Scientist: The target is glutaredoxin from Sedimenticola: MQIELFSSPGCGRCGETAALLEELVLDLDRADIHWRLVDVIEELDYAVALGVLATPAIAIGGRLVHTGAPGRRRLRELIEEAGDG

The starting antibody Fv, numbered sequentially along each chain, is: VH: EVQLLESGGGLVQPGGSLRLSCAASGFTFSSYQMNWVRQAPGKGLEWVSSIDGFRGTTYYADSLKGRFTISRDNSKNTLYLQMNSLRAEDTAVYYCARQGLLSLYIWGQGTLVTVSS VL: QSVLTQPPSASGTPGQRVTISCTGTSSDIDRYGAVSWYQQLPGTAPKLLIYGNNKRPSGVPNRFSGSKSGTSASLAISGLRSEDFADYYCGTLDIYSNRYVFGGGTRLEIK

This is the structural model for those sequences.
């Protein structure tokens, strides 16, 4: 499972979302979870293809699952739901 | 077990070149951003460069002024640092580090580069 | 260019609590999202000690704790032990440029 956090210059909530994601992924301690930061400017075609319209945005398994900064409970749910399906 | 092993350090004259390698094992190498960090004798840690696993996008500290090139070979689970136009101030232990999301979670033991006449 | 400032040294006696500060500009600490701390024992490679401002990786004792407030971060070590003699570095990733920065390091001495 690959989790991607989309960021851009001037994103006010990207830092806190990145910190929350790091905490949750390390806390889950699953060998099958991989994550990366995506700079929208450097990977614009990819971000557009996924439908990223604002940052932060989260894709799991190559599919956009959230736009905006999720709360801790919501982010955990998104990760756990993707692991089930 | 997750391991990183640097090699290729040694003694080189100013103006010379050297290529460092970092062999990775125990994890899916292509999924992680990889970093070089150096430490001059008696000094602190200095981030040098990183490269992501997805598209191979590279990032460099401004102090390098284009003299170093980071690369990776995902089929060999190996990270590289090509160092050109070496100067005495490049003398340091060079560490390979696997980046989590925001932190450098796994470190190698380092390889010493000495630039001296 | 981002700068993280740490005191060059700190000291304590066994059993005491010490803190090590890491101070940046408001954009450095707040913008980067999270501060990490690294321990470097004499003659060894650095090791991740704290991530996400205050979280411990598996295997790090709970006497190590981190905090962040505004432009400052702190590492606290309670119940100080002789094996805590090391250099300690704060670090953060600028998530917009993907460039990492370390503090200058703090040498902790145990008297």
């Amino acid at each position: 499972m690959q989790i991607e956090l989309f960021s851009s210059p001037g994103c006010g909530r990207c830092g806190e979302t990145a910190a929350l994601l790091e905490e949750l992924v390390l806390d889950l301690d699953r060998a099958d979870i991989h994550w990366r930061l995506v700079d929208v400017i450097e990977e614009l075609d990819y971000a557009v293809a996924l439908g990223v319209l604002a940052t932060p945005a989260i894709a799991i398994g190559g599919r956009l699952v959230h736009t905006g900064a999720p709360g801790r409970r919501r982010l955990r749910e998104l990760i756990e739901e993707a692991g089930d399906g | 077990e997750v391991q990183l092993l640097e090699s290729g350090g040694g003694l080189v004259q100013p103006g010379g070149s050297l290529r460092l390698s970092c062999a990775a094992s125990g994890f899916t190498f292509s999924s992680y951003q990889m970093n070089w960090v150096r430490q001059a004798p008696g000094k602190g840690l200095e981030w040098v460069s990183s490269i992501d696993g997805f598209r191979g996008t590279t990032y460099y500290a401004d102090s390098l002024k284009g003299r170093f090139t980071i690369s990776r070979d995902n089929s060999k689970n190996t990270l590289y640092l090509q160092m050109n136009s070496l100067r005495a101030e490049d003398t340091a232990v060079y560490y390979c580090a696997r980046q989590g999301l925001l932190s450098l979670y796994i470190w190698g033991q380092g390889t010493l580069v000495t630039v001296s006449s | 260019q981002s700068v993280l400032t740490q005191p060059p040294s700190a000291s304590g006696t066994p059993g005491q609590r010490v803190t090590i500060s890491c101070t940046g500009t408001s954009s450095d600490i707040d913008r980067y999202g999270a501060v990490s701390w690294y321990q470097q024992l004499p003659g060894t490679a650095p090791k991740l000690l704290i991530y996400g401002n205050n979280k411990r990786p598996s295997g790090v004792p709970n006497r190590f704790s981190g905090s962040k407030s505004g432009t400052s971060a702190s590492l606290a070590i309670s119940g100080l032990r002789s094996e805590d003699f090391a250099d300690y570095y704060c670090g953060t990733l600028d998530i917009y440029s993907n460039r990492y920065v370390f503090g200058g390091g703090t040498r902790l001495e145990i008297k």

Colleague: The structures and outcomes here come from a computational model, so they are plausible predictions that no measurement has confirmed.

Scientist: The first variant is heavy-chain Leu102 to Phe, in CDR-H3. The leucine rests against the target's helical Ala18, Ala19 and Glu22, and its backbone hydrogen-bonds to Glu22. What happens?

Colleague: The mutation is predicted to be deleterious, so the starting design remains the incumbent. The model cannot place the complex reliably, but a rigid ring may fit this helix less well than leucine.

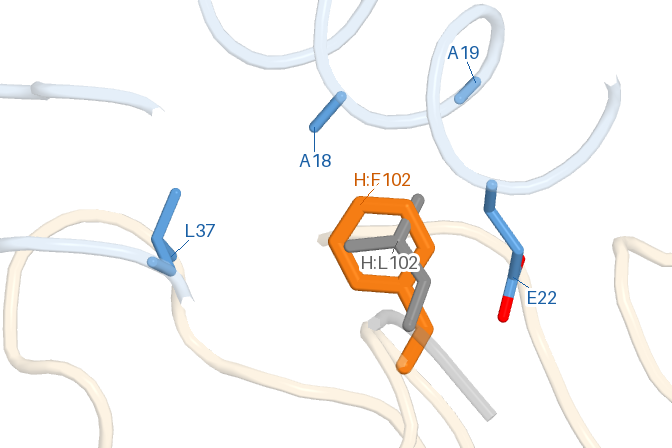
Heavy-chain Leu102 to Phe near the target's Ala18, Ala19, Glu22 and Leu37, with the old side chain gray, the new one orange and target residues blue. In every panel, a dashed line is a polar contact in that particular model; some don't hold up in repeat predictions, and the text doesn't count them.

Scientist: What about heavy-chain Gln33 to Tyr with light-chain Ile95 to Val? The glutamine has no consistent contact, while the isoleucine, in CDR-L3, touches the target's Cys14 and Leu37.

Colleague: The pair is predicted to be neutral and is not kept. Tyr33 reaches the target's Arg36 and hydrogen-bonds to the Leu37 backbone. Val95 retains isoleucine's partners, adding Gly15 and a backbone hydrogen bond to Ser7. Losses may offset these gains: heavy-chain Leu101 leaves Arg36, and light-chain Tyr51 leaves Glu22.

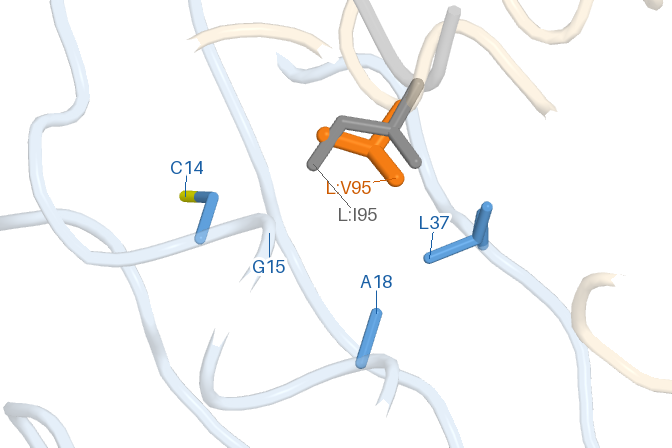
Light-chain Ile95 to Val beside the target's Cys14, Gly15, Ala18 and Leu37.

Scientist: And heavy-chain Asp52 to Leu? This CDR-H2 aspartate sits near the target's Glu43, another negative charge.

Colleague: That gives a poorer predicted binder, so the incumbent stays. Removing the repulsion is not enough, and no dependable pose emerges to explain why. Perhaps the site needs a small polar side chain.

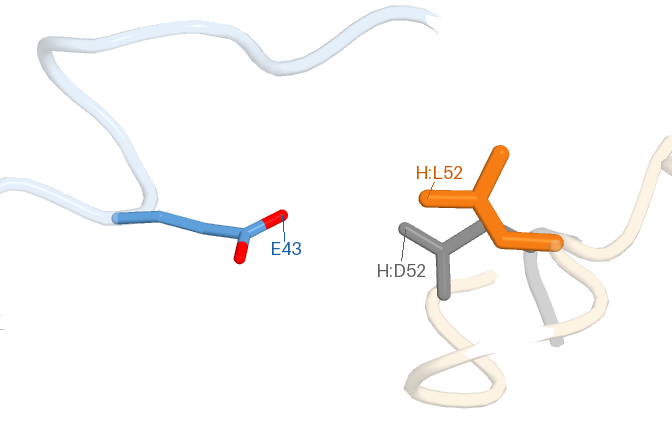
Heavy-chain Asp52 to Leu near the target's Glu43.

Scientist: Take heavy-chain Arg55 to Ile with light-chain Tyr51 to Thr. The arginine forms a salt bridge with the target's Glu43, and the framework tyrosine lies against its Glu22 and Leu26.

Colleague: Together they are predicted to be deleterious and are dropped. The pose is uncertain. Losing either the charge pair or the ring's broad surface could be responsible.

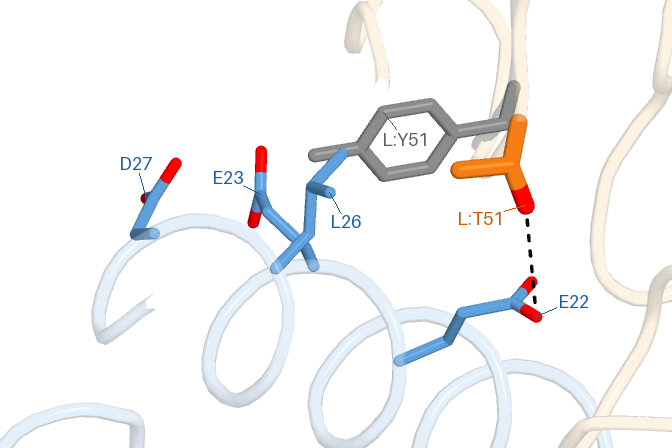
Light-chain Tyr51 to Thr beside the target's Glu22, Glu23, Leu26 and Asp27.

Scientist: How about heavy-chain Ser31 to Asp with light-chain Ile95 to Leu? The serine, in CDR-H1, touches the target's His34, and the isoleucine meets its Cys14 and Leu37.

Colleague: This variant is a poorer predicted binder than the starting design, which stays. There is no trustworthy structure to interpret. The added charge or leucine's different branching might be unwelcome, but their effects cannot be separated.

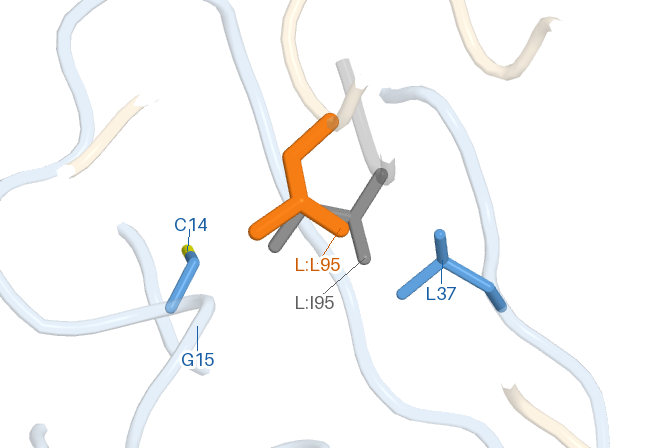
Light-chain Ile95 to Leu near the target's Cys14, Gly15 and Leu37.

Scientist: What does heavy-chain Thr28 to Asn do? The threonine only grazes the target's His34.

Colleague: It is predicted to be neutral, leaving the incumbent in place. Asparagine is just as peripheral, which probably explains the indifference, although light-chain Tyr96 stops packing against the target's Cys11.

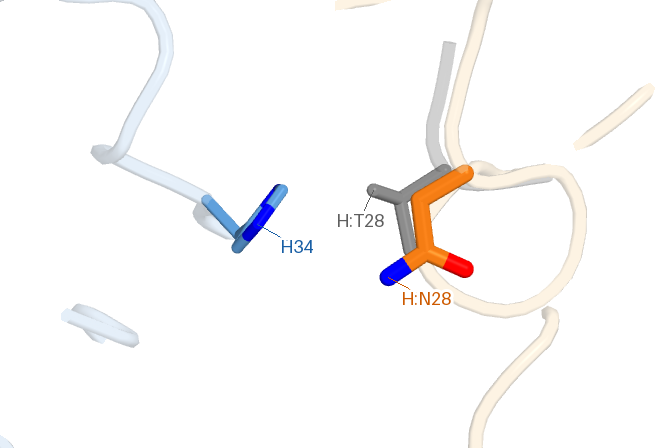
Heavy-chain Thr28 to Asn near the target's His34.

Scientist: Consider heavy-chain Ser31 to Ile with light-chain Lys55 to Arg. The serine touches the target's His34, and the CDR-L2 lysine forms a salt bridge with its Glu23.

Colleague: The result is a far better predicted binder and becomes the incumbent. Ile31 stays against His34, while Arg55 pairs with the target's Asp27, a helical turn beyond Glu23. The pose also shifts: heavy-chain Asp52 and Arg55 meet the target's Arg36, heavy-chain Thr57 hydrogen-bonds to Glu43, and heavy-chain Leu101 leaves Ala18, Leu21 and Arg36. Arginine's reach and isoleucine's larger nonpolar surface could both contribute.

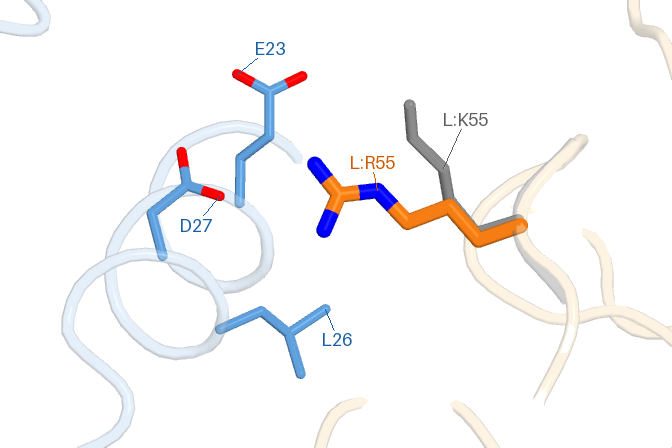
Light-chain Lys55 to Arg near the target's Glu23, Leu26 and Asp27, with the old binder overlaid on the new pose.

Scientist: What about heavy-chain Leu101 to Gly? In the incumbent, this CDR-H3 leucine lies against the target's Glu22, Val25, Leu26 and Trp35.

Colleague: The mutation is predicted to be strongly beneficial and is carried forward. Glycine merely brushes Glu22 and Trp35. Elsewhere in the heavy chain, Phe54 reaches the target's Gly62 and Tyr59 hydrogen-bonds to the Asp39 backbone, while Arg55 loses its packing against Arg36. Removing bulk, or freeing the loop's backbone, may let the rest of the antibody settle more comfortably.

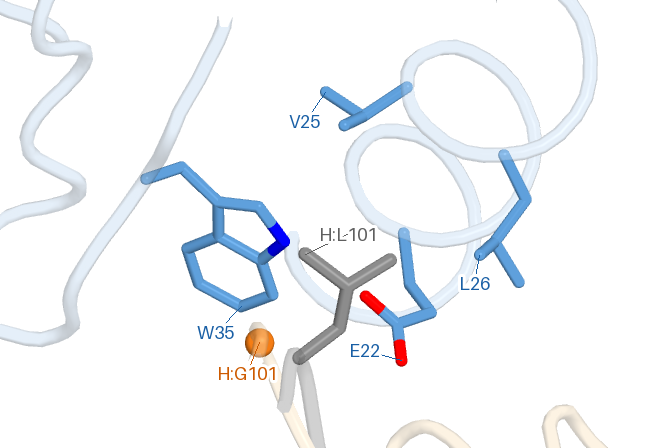
Heavy-chain Leu101 to Gly beside the target's Glu22, Val25, Leu26 and Trp35.

Scientist: And heavy-chain Leu102 to Trp? The leucine now touches the target's Glu22 and Trp35, with its backbone hydrogen bond to Glu22 intact.

Colleague: Tryptophan makes a much poorer predicted binder and is rejected. It keeps those contacts and adds Ala18 and Ala19, while light-chain Tyr32 reaches the target's Gly15 and Glu16. However, heavy-chain Tyr59 loses its bond to Asp39, and heavy-chain Asp52 ends up near the like-charged Glu43. The large ring probably disturbs the wider fit, consistent with the phenylalanine result.

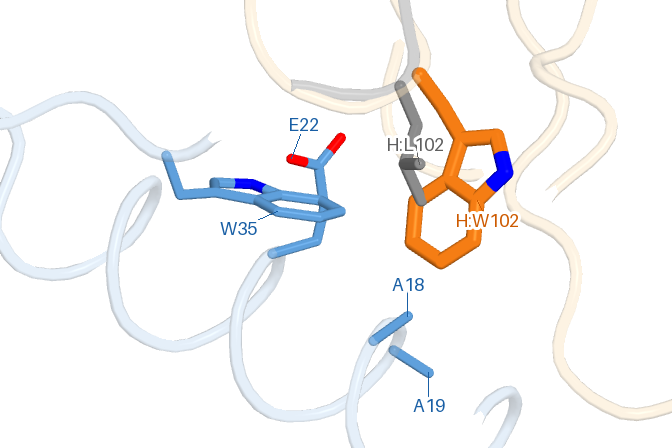
Heavy-chain Leu102 to Trp beside the target's Ala18, Ala19, Glu22 and Trp35.

Scientist: Take heavy-chain Ile31 to Asn with light-chain Ile95 to Thr. The first isoleucine touches the target's His34. The second meets its Cys14, Gly15 and Leu37 and makes a backbone hydrogen bond to Ser7.

Colleague: This pair is predicted to be beneficial, giving a new incumbent. Asn31 adds a hydrogen bond to His34, and Thr95, branched like isoleucine, keeps the same partners. Heavy-chain Phe54 loses touch with Gly62. An uncharged amide may suit histidine well, though neither mutation can be credited alone.

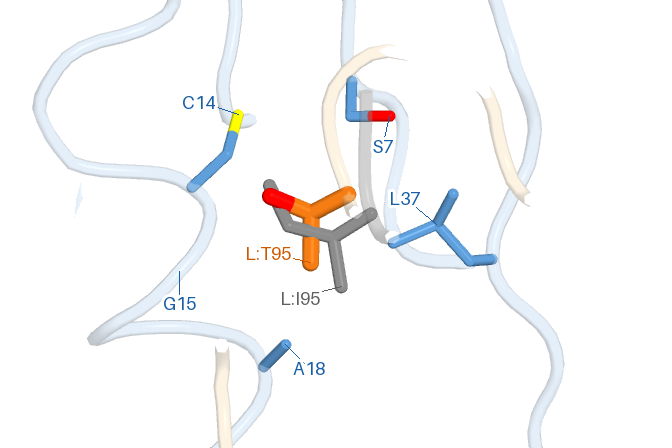
Light-chain Ile95 to Thr among the target's Ser7, Cys14, Gly15, Ala18 and Leu37.

Scientist: How do heavy-chain Phe54 to Met and Arg55 to Pro fare together? The phenylalanine covers the target's Gln2, Glu4 and Arg36. The arginine pairs with Glu43 and touches Tyr46 and the like-charged Arg36.

Colleague: They are predicted to be strongly deleterious, and neither is kept. Met54 only skims Gln2 and Arg36, and Pro55 retains just Arg36. Heavy-chain Tyr59 loses its bond to Asp39, and light-chain Arg55 comes off Leu26. Giving up a flat ring over the strands and a salt bridge is probably costly, and proline may also distort CDR-H2.

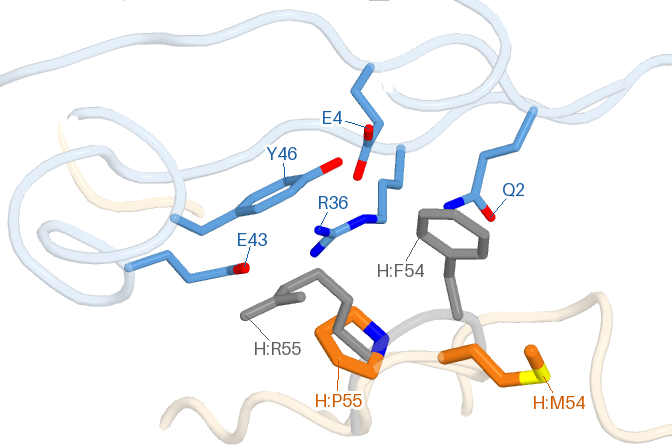
Heavy-chain Arg55 to Pro and Phe54 to Met near the target's Gln2, Glu4, Arg36, Glu43 and Tyr46.

Scientist: What about heavy-chain Leu102 to Asn with light-chain Tyr32 to Gln? The leucine contacts the target's Ala18, Glu22 and Trp35, while the CDR-L1 tyrosine hardly reaches its Gly15.

Colleague: That is a far poorer predicted binder, so the incumbent holds. Asn102 adds hydrogen bonds to Glu22 and the Ala18 backbone, and Gln32 remains marginal. Those bonds may not repay the cost of stripping water from an amide where leucine fits, although the light-chain mutation could also matter.

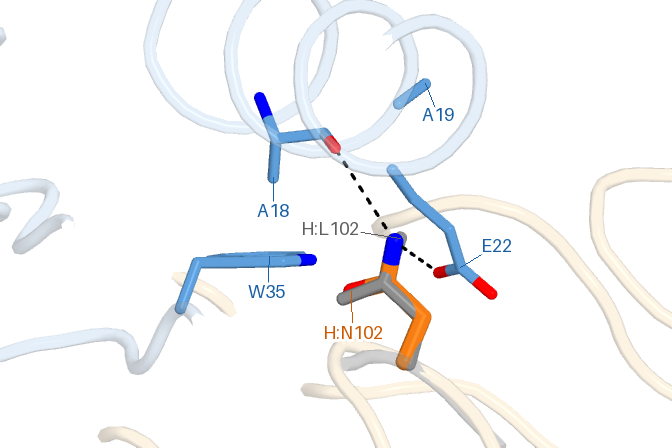
Heavy-chain Leu102 to Asn beside the target's Ala18, Ala19, Glu22 and Trp35.

Scientist: And heavy-chain Thr57 to Ala? This CDR-H2 threonine touches and hydrogen-bonds to the target's Glu43.

Colleague: Alanine gives a better predicted binder, which takes over as incumbent. It still touches Glu43, and heavy-chain Tyr59 now packs there too. The threonine's hydrogen bond is gone, as are the one from heavy-chain Asn31 to His34 and the contact of light-chain Thr95 with Cys14. Making room for the tyrosine may outweigh those losses.

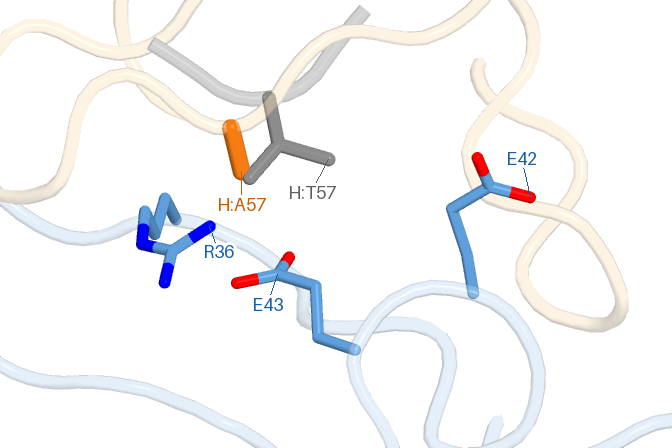
Heavy-chain Thr57 to Ala near the target's Arg36, Glu42 and Glu43.

Scientist: What happens with light-chain Asn98 to Asp? The CDR-L3 asparagine rests on the target's Leu37 and hydrogen-bonds to its backbone.

Colleague: The mutation is predicted to be deleterious and is set aside. Asp98 hydrogen-bonds to the target's Ser7 and the backbone of Val38 and Asp39, and light-chain Leu93 meets Leu37. But heavy-chain Tyr59 stops packing on Glu43, and light-chain Arg55 loses a salt bridge with Glu23. Aspartate cannot donate asparagine's hydrogen bond, and its charge may be unfavorable beside Asp39.

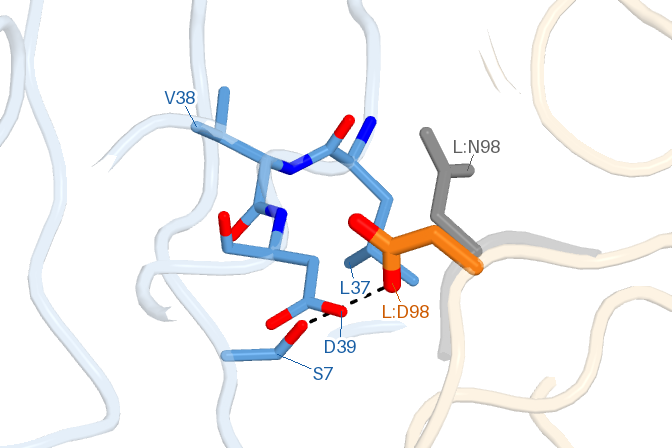
Light-chain Asn98 to Asp near the target's Ser7, Leu37, Val38 and Asp39.

Scientist: How about light-chain Leu93 to Phe, also in CDR-L3? The leucine makes only glancing contact with the target's Leu37.

Colleague: It is predicted to be strongly deleterious, so the incumbent stands. The ring gets no better hold on Leu37. In the light chain, Asn98 gains contact with the target's Asp39 and Arg99 forms salt bridges with Asp39 and Glu42, while Arg55 loses its bridge to Glu23. These contacts do not explain so large a decline.

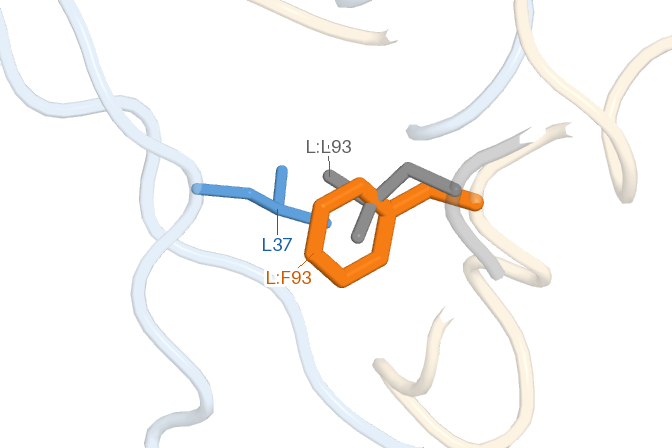
Light-chain Leu93 to Phe near the target's Leu37.

Scientist: Which design comes out best overall?

Colleague: The one combining heavy-chain Ser31 to Asn, Thr57 to Ala and Leu101 to Gly with light-chain Lys55 to Arg and Ile95 to Thr. It is a far better predicted binder than the start, with a confidently modelled interface: VH: EVQLLESGGGLVQPGGSLRLSCAASGFTFSNYQMNWVRQAPGKGLEWVSSIDGFRGATYYADSLKGRFTISRDNSKNTLYLQMNSLRAEDTAVYYCARQGGLSLYIWGQGTLVTVSS VL: QSVLTQPPSASGTPGQRVTISCTGTSSDIDRYGAVSWYQQLPGTAPKLLIYGNNRRPSGVPNRFSGSKSGTSASLAISGLRSEDFADYYCGTLDTYSNRYVFGGGTRLEIK

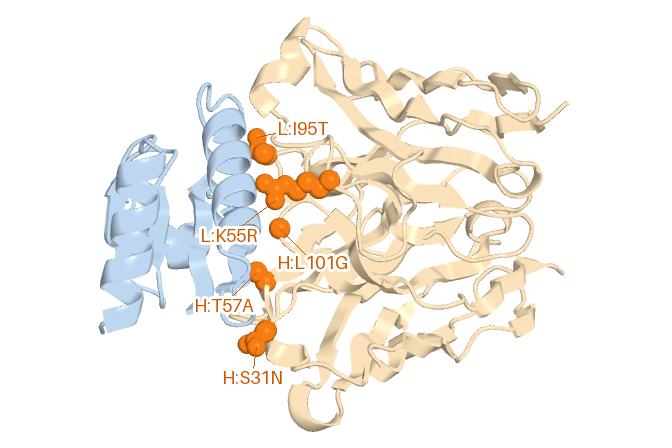
The whole final complex, with the target pale blue, the binder pale orange and side chains that differ from the start as orange spheres.

Scientist: So what does this target want from a binder?

Colleague: Along its helix, the predictions favor light-chain Arg55 against the acidic Glu23 and Asp27, light-chain Tyr51 on Leu26, and a medium nonpolar side chain, heavy-chain Leu102, against Glu22 and Trp35, with glycine just before it.

Across the target's strands and adjoining loops, they favor heavy-chain Phe54 over Gln2 and Glu4, Asp52 paired with Arg36, Arg55 on Tyr46, and Asn31 at His34. A small heavy-chain Ala57 seems to leave Tyr59 room against Asp39, Glu42 and Glu43. In the light chain, compact Thr95 and uncharged Asn98 meet the target's Leu37, while Tyr96 covers Pro9 to Cys11. Several of these preferences rest on paired mutations or modelled contacts alone.

The predictions argue against aromatic rings at heavy-chain 102 or light-chain 93, leucine at heavy-chain 52, a negative charge at light-chain 98, and replacing heavy-chain Phe54 and Arg55 together. Extra contacts are not reliably rewarded here, and trimming a side chain can do more for the predicted fit.